User: The target is a bacterial type II toxin-antitoxin system toxin of the RelE/ParE family.

Target sequence: MLNPNLSKQSAKFLRRLSKGQPKHAKQIAMKLVELVSNPRPHDCAELKGYDYLRVDVGEYRIIYTFDDTTLFVDLIGKRNDDEIYEYSNGSRNAKFLTVV

Starting nanobody: DVQLVESGGGLVQPGGSLRLSCAYSGSTDDINGVDWYRQAPGKERELVAGIRILGFGRADSTNYADSVKGRFTISRDSAKNTVYLQMNSLKPEDTAVYYCNAVIILPGGTRHYWGQGTQVTVSS

In silico complex, binder last:
């Protein structure tokens, strides 16, 4: 069993979600309990080009990593499946896209 | 938003060295990685080297394209908000425009910020 370590962003997101959408917050918490016992469930996927893992819980996504002792929960938030935003010097207008 | 400025390109002889800089500014605390890409005329843009900024106090992770391993080194100076690409033993096939790319990973997708590029020319 891994020890969960939530980022500030992940903890804050869950606290706010618990107040407004308690059923959704419970579903995410149940998924986190699963991840501490099995950090590579059938429904996880790698974030291409990065060493992060992701799982989806309804309209939400958990982005995480782990080592031998710890589940690092880097981000929790609403998913918007495969959306990539490209910006040039802070402005969205460039065709220098990366999708690899 | 993040802005990036590449510098350090130029003309160099084969076997020479250059150090590229990628200075980033703006919302820099959220950056999860910085990559160097290059694009030669008539070719597709290709990944050269990347640095990953891991949270929870973990050390940066680096990776390299096979064609540059042992010759190029990516590094980061977080105090200066700058990523470097040290390029040694340069070859004519390294001639390209070099772009840095900052990545912010979000639950809803990824955001990629590009600089305008710096030309590297390796020629006799």
């Amino acid at each position: 069993m891994l020890n969960p370590n939530l980022s500030k962003q992940s903890a804050k997101f869950l606290r706010r979600l618990s107040k407004g959408q308690p059923k959704h917050a419970k579903q995410i918490a149940m998924k986190l309990v699963e991840l501490v016992s099995n950090p590579r469930p059938h429904d996880c996927a790698e974030l291409k080009g990065y060493d992060y893992l992701r799982v989806d819980v309804g309209e939400y996504r958990i982005i995480y990593t782990f080592d031998d002792t710890t589940l690092f929960v880097d981000l929790i938030g609403k998913r918007n499946d495969d959306e990539i935003y490209e910006y040039s010097n802070g402005s969205r207008n460039a065709k220098f896209l990366t999708v690899v | 938003d993040v802005q990036l400025v590449e510098s350090g390109g130029g003309l160099v002889q084969p076997g020479g060295s250059l150090r590229l800089s990628c200075a980033y500014s703006g919302s820099t605390d959220d950056i999860n990685g910085v990559d160097w890409y290059r694009q030669a005329p008539g070719k597709e843009r290709e990944l050269v080297a990347g640095i990953r900024i891991l949270g929870f106090g973990r050390a940066d992770s680096t990776n390299y394209a096979d064609s540059v391993k042992g010759r190029f080194t990516i590094s980061r100076d977080s105090a200066k908000n700058t990523v470097y690409l040290q390029m040694n033993s340069l070859k004519p096939e390294d001639t390209a425009v070099y772009y840095c790319n900052a990545v912010i990973i979000l639950p809803g997708g990824t955001r990629h910020y590009w600089g305008q590029g710096t030309q590297v020319t390796v020629s006799s």

All structures and effects on binding here are computed predictions, not measurements. What do I105N and Y113L do in the binder?

Advisor: The modelled interface deteriorates sharply. Ile105 in CDR3 lies against target Tyr50 and Tyr52, and Tyr113 against target Tyr87. The candidate binds in another pose, with Asn105 meeting target Phe13 and the Ile76 backbone, and Leu113 lacking a stable partner. A polar amide probably suits the tyrosine pair poorly, though either substitution could be responsible.

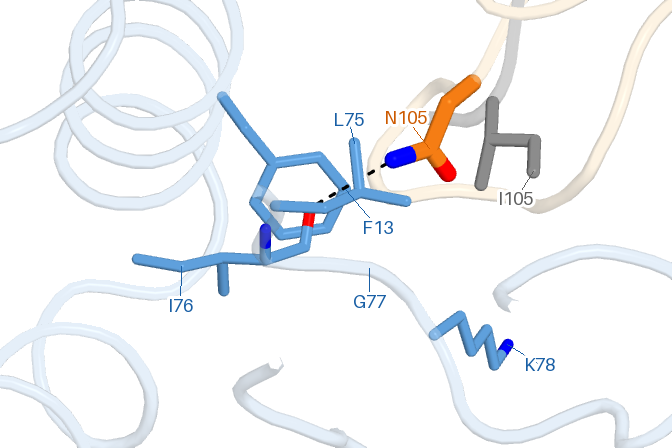
I105N near target Phe13 and Ile76, with the old binder overlaid on the new pose (old side chain gray, new orange, target residues blue). The close-ups each come from a single predicted structure, whose polar contacts are dashed; the text counts only contacts that most of the models share.

User: What about L54R and G108F?

Advisor: The modelled interface improves, making this candidate the incumbent. Gly108 only skims the target, whereas Phe108, in a shifted pose, rests against target Tyr60, Arg61, Lys78 and Arg79. A phenyl ring can cover both tyrosine and the hydrocarbon stems of basic residues, which plausibly explains the gain. Binder Thr110 also picks up target Tyr50, while position 54 still just grazes target Tyr52.

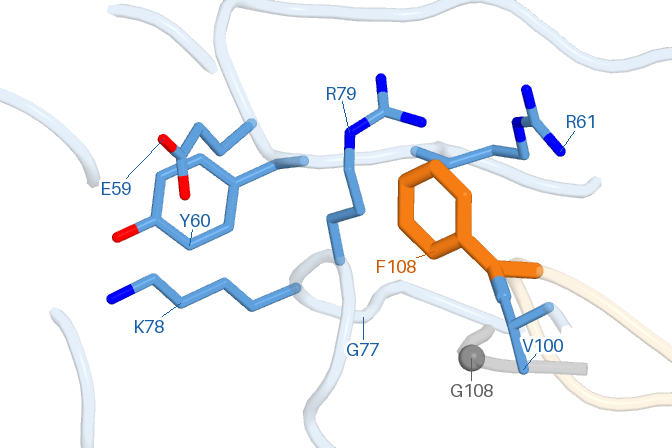
G108F beside target Tyr60, Arg61, Lys78 and Arg79.

User: And I53E, R58K and F108Y?

Advisor: Together they make the modelled interface deteriorate greatly, and the pose changes. Arg58 in CDR2 hydrogen-bonds to target Thr65 and pairs with target Asp74; Lys58 keeps the charge but bonds to target Thr70 instead. Tyr108 leaves the phenylalanine's site and only brushes target Arg16. Position 53 makes little contact either way.

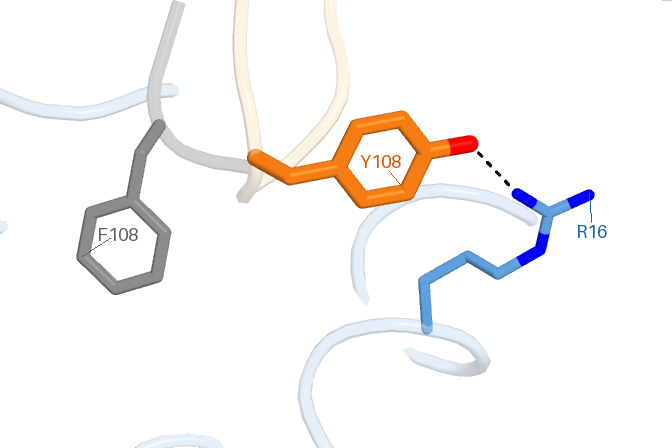
F108Y near target Arg16, with the old binder overlaid on the new pose.

User: How do R58G and P107Y fare?

Advisor: The modelled interface deteriorates severely. Glycine removes the side chain that reaches target Thr65, Phe72 and Asp74, and tyrosine replaces a compact proline seated on target Leu75 and Gly77. The candidate cannot be placed reliably, so its contacts are unknown.

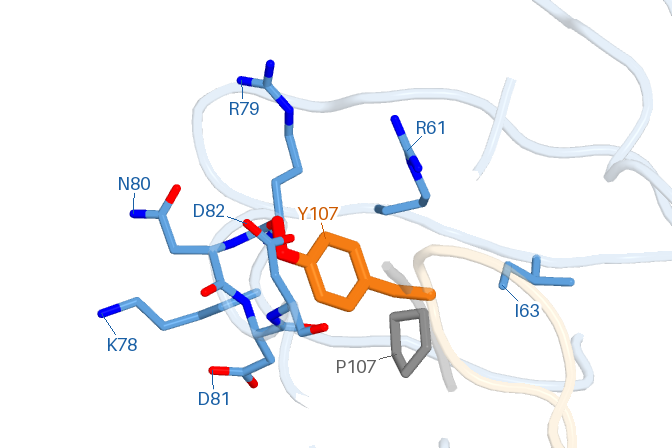
P107Y with target Arg61, Ile63 and Lys78.

User: What happens with F108W and R111N?

Advisor: The modelled interface deteriorates. As the pose shifts, Trp108 trades the phenylalanine's site for target Asn80, perhaps because the larger ring fits less well. Asn111 touches target Tyr87, replacing Arg111's hydrogen bond to the target Glu83 backbone.

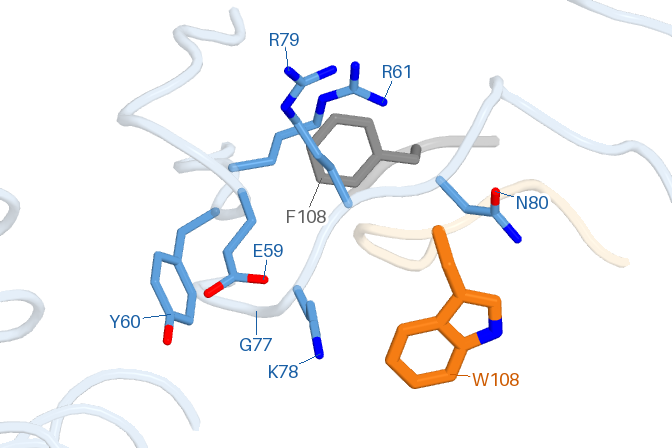
F108W among target Tyr60, Arg61, Arg79 and Asn80.

User: And R52P with F108M?

Advisor: There is a large deterioration in the modelled interface. The incumbent sets Arg52 against target Tyr50 and Phe108 by target Tyr60, but no dependable pose emerges for the candidate. Proline may distort CDR2, and methionine lacks a flat ring; the effects cannot be separated.

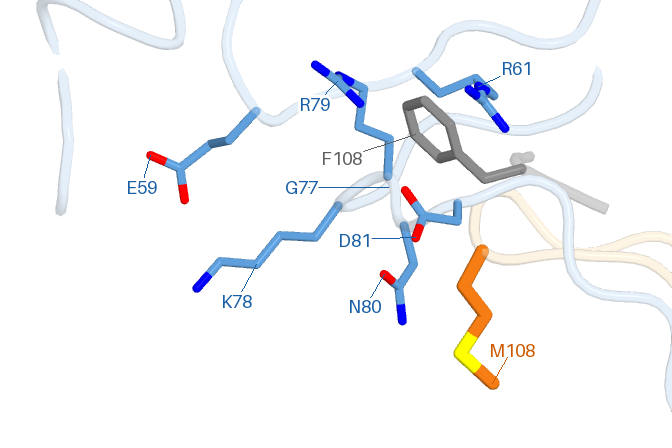
F108M near target Arg61, Lys78 and Arg79.

User: What do P107F and T110F give?

Advisor: The modelled interface deteriorates markedly. Phe107 keeps the backbone hydrogen bond to target Arg61 and spreads onto target Ile63 and Ile76, while position 110 stays on target Tyr50. However, binder Phe108 loses target Tyr60 and Lys78, suggesting that the added bulk unseats it.

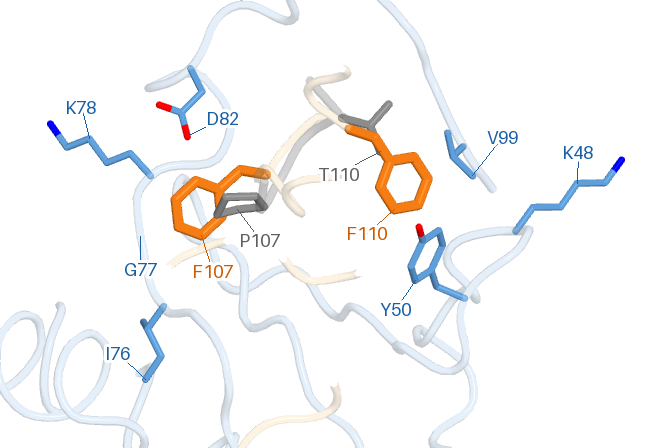
P107F and T110F with target Tyr50, Ile76 and Gly77.

User: How about G55R, G109I and T110L?

Advisor: With these the modelled interface improves, and all three join the incumbent. Both glycines hardly reach the target. Arg55 now forms a salt bridge with target Asp74 and leans on target Leu75, and Ile109 finds a hydrophobic partner in target Leu97. Leu110 keeps the contact with target Tyr50. The two new contacts look useful, but no substitution is tested alone.

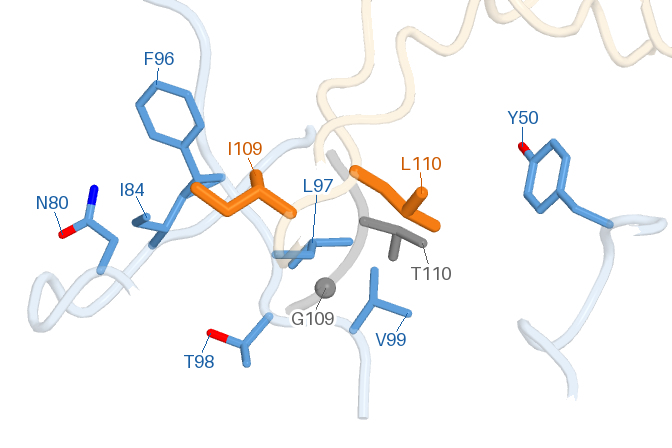
T110L and G109I with target Tyr50 and Leu97.

User: What follows from R55L and I109G?

Advisor: The modelled interface deteriorates steeply. Leu55 still touches target Asp74 but cannot pair with its charge, and Gly109 gives up target Leu97. The pose shifts, taking binder Phe108 off target Arg61 and Lys78. This suggests that Arg55, Ile109 or both help hold the arrangement.

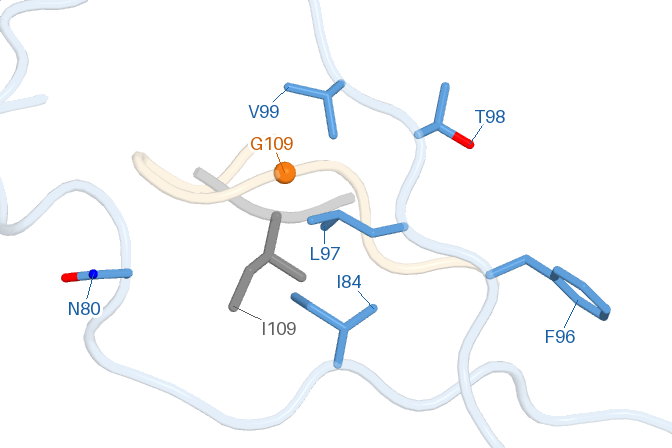
I109G near target Ile84 and Leu97.

User: And R54Y with I105V?

Advisor: The modelled interface is essentially unchanged, so the incumbent stays. There, Arg54 has a salt bridge to target Asp51; Tyr54 instead bonds to that residue's backbone and touches target Tyr52. The shorter Val105 loses target Leu47 but retains Tyr50 and Tyr52. Both substitutions seem tolerated, unless their effects cancel.

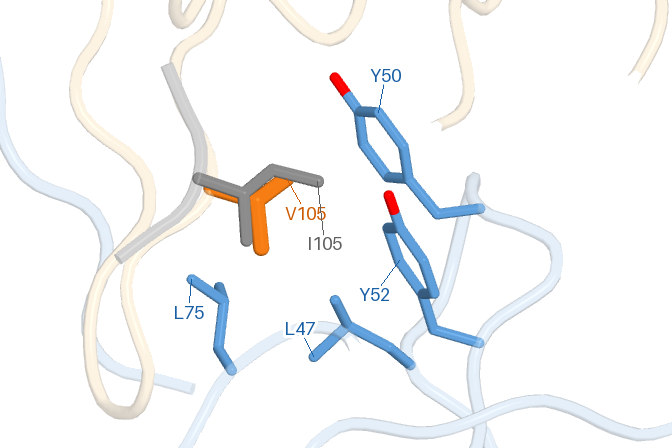
I105V beside target Leu47, Tyr50 and Tyr52.

User: What about F108G and R111Y?

Advisor: The modelled interface deteriorates heavily. Without its ring, position 108 leaves target Arg61, Lys78 and Arg79, and the shifted loop makes backbone hydrogen bonds to target Asp82 and Glu83. Position 111 moves from target Glu86 to Tyr85 and Tyr87. These contacts apparently cannot replace the lost packing.

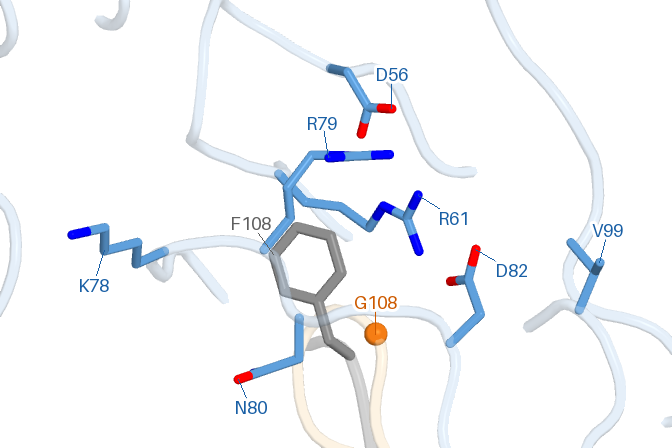
F108G with target Arg61, Lys78, Arg79 and Asp82.

User: How do R58E and R111K do?

Advisor: They cause the modelled interface to deteriorate sharply, leaving no trustworthy pose. In the incumbent, Arg58 engages target Thr65 and Phe72, and Arg111 meets target Glu86. Lysine preserves charge, so placing glutamate near target Asp74 is the likelier cause, though that is an inference.

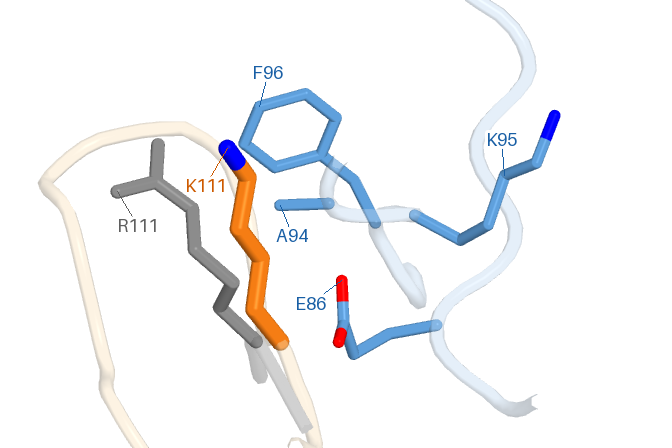
R111K overlaid on the incumbent's pose, near target Glu86 and Ala94.

User: And R52K with P107F?

Advisor: Here the modelled interface deteriorates greatly, and the binder's placement is uncertain. Arg52 hydrogen-bonds to the target Gly49 backbone and lies on target Tyr50, a double role that lysine may not reproduce without the flat guanidinium group. Phe107, replacing proline on target Leu75 and Gly77, has now appeared in two much poorer candidates.

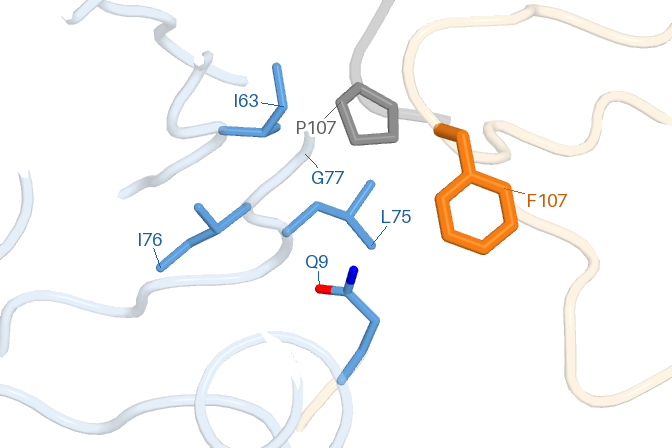
P107F overlaid on the incumbent's pose, near target Ile63, Leu75 and Gly77.

User: What do I105L and Y113K change?

Advisor: The modelled interface deteriorates. Leu105 reaches target Ile63 and Leu75 but lets go of Tyr50, which isoleucine and valine both contact, so branching close to the backbone may matter. Lys113 also loses the tyrosine's contact with target Ala94.

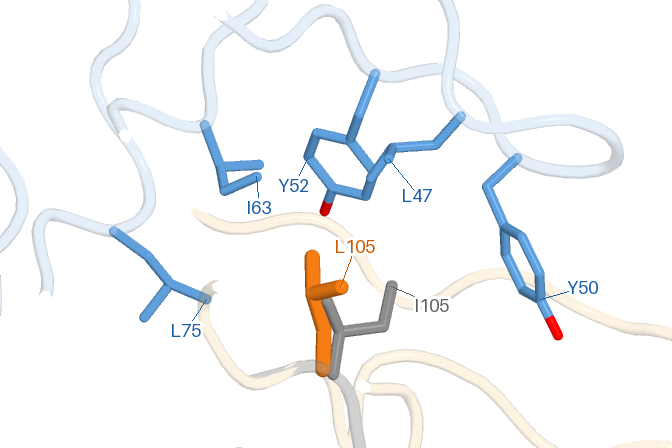
I105L among target Leu47, Tyr50, Tyr52, Ile63 and Leu75.

User: What about G33A and R54H?

Advisor: The modelled interface improves, and both substitutions are carried forward. Gly33 in CDR1 has no stable contact, whereas alanine's methyl group reaches target Tyr50. His54 replaces the salt bridge to target Asp51 with a hydrogen bond and close packing, and binder Ser61 bonds to the same aspartate. This seems to outweigh Ile109 leaving target Leu97.

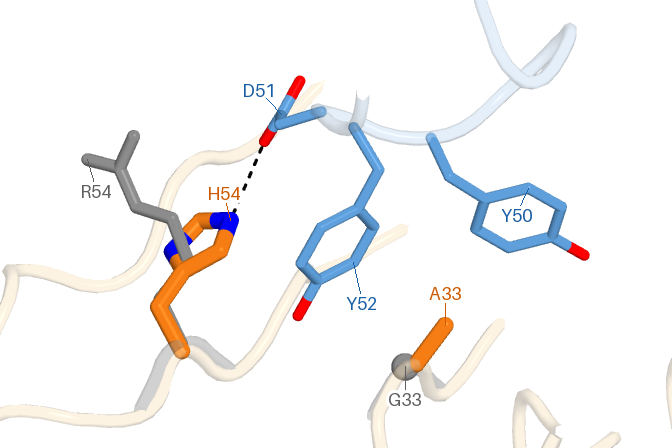
R54H and G33A with target Tyr50, Asp51 and Tyr52.

User: And F56N with I105L?

Advisor: This pair makes the modelled interface deteriorate. Phe56 covers target Asn5 to Ser7 and Phe72 to Asp74. The smaller Asn56 keeps target Ser7 and Phe72 and hydrogen-bonds to Asp74, which loses its salt bridge with binder Arg55. Leu105 again leaves target Tyr50, so both substitutions may contribute.

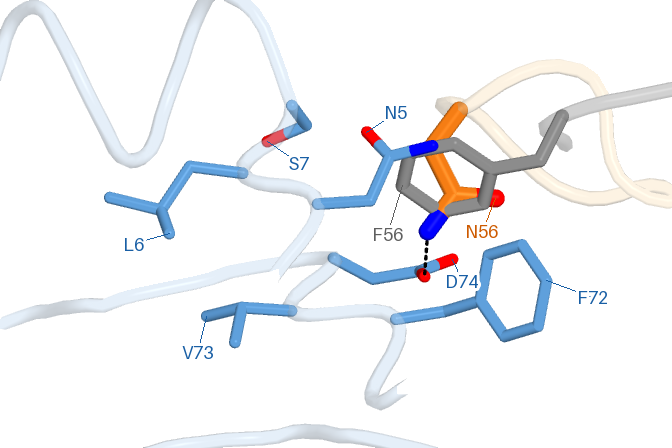
F56N beside target Asn5, Ser7, Phe72 and Asp74.

User: Which design is best overall, and what does this target want from a binder?

Advisor: The best is the incumbent carrying G33A, L54H, G55R, G108F, G109I and T110L. Its modelled interface improves greatly on the starting one and is predicted with confidence.

Final sequence: DVQLVESGGGLVQPGGSLRLSCAYSGSTDDINAVDWYRQAPGKERELVAGIRIHRFGRADSTNYADSVKGRFTISRDSAKNTVYLQMNSLKPEDTAVYYCNAVIILPFILRHYWGQGTQVTVSS

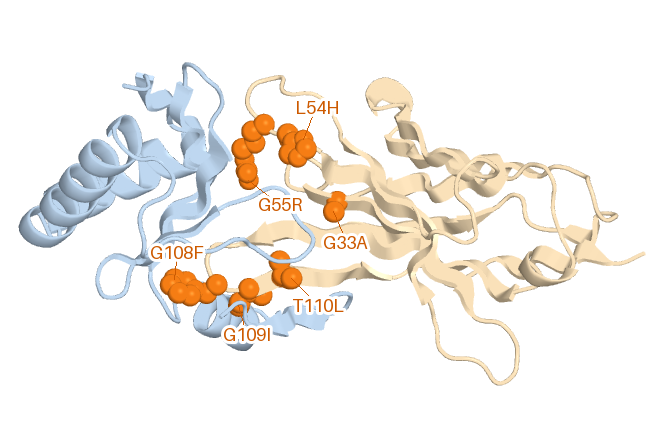
The final complex, with the target pale blue, the binder pale orange and side chains that differ from the start as orange spheres.

Because substitutions come in groups, single-position preferences are inferred. In CDR3, the predictions favor isoleucine or valine at 105 against target Tyr50 and Tyr52, compact proline at 107 on target Leu75 and Gly77, and phenylalanine at 108 among target Tyr60, Arg61, Lys78 and Arg79. Binder Ala33, Arg52 and Leu110 further enclose target Tyr50.

In CDR2, they favor a hydrogen-bonding side chain at 54 for target Asp51, arginine at 55 for target Asp74, an aromatic ring at 56 across the strands bearing target Leu6 and Phe72, and arginine at 58 for target Thr65.

They disfavor replacing binder Arg52, Arg55 or Arg58, even with lysine at 52 or 58. They also weigh against asparagine or leucine at 105, aromatic bulk at 107, and exchanging Phe108 for glycine, methionine or even tyrosine or tryptophan.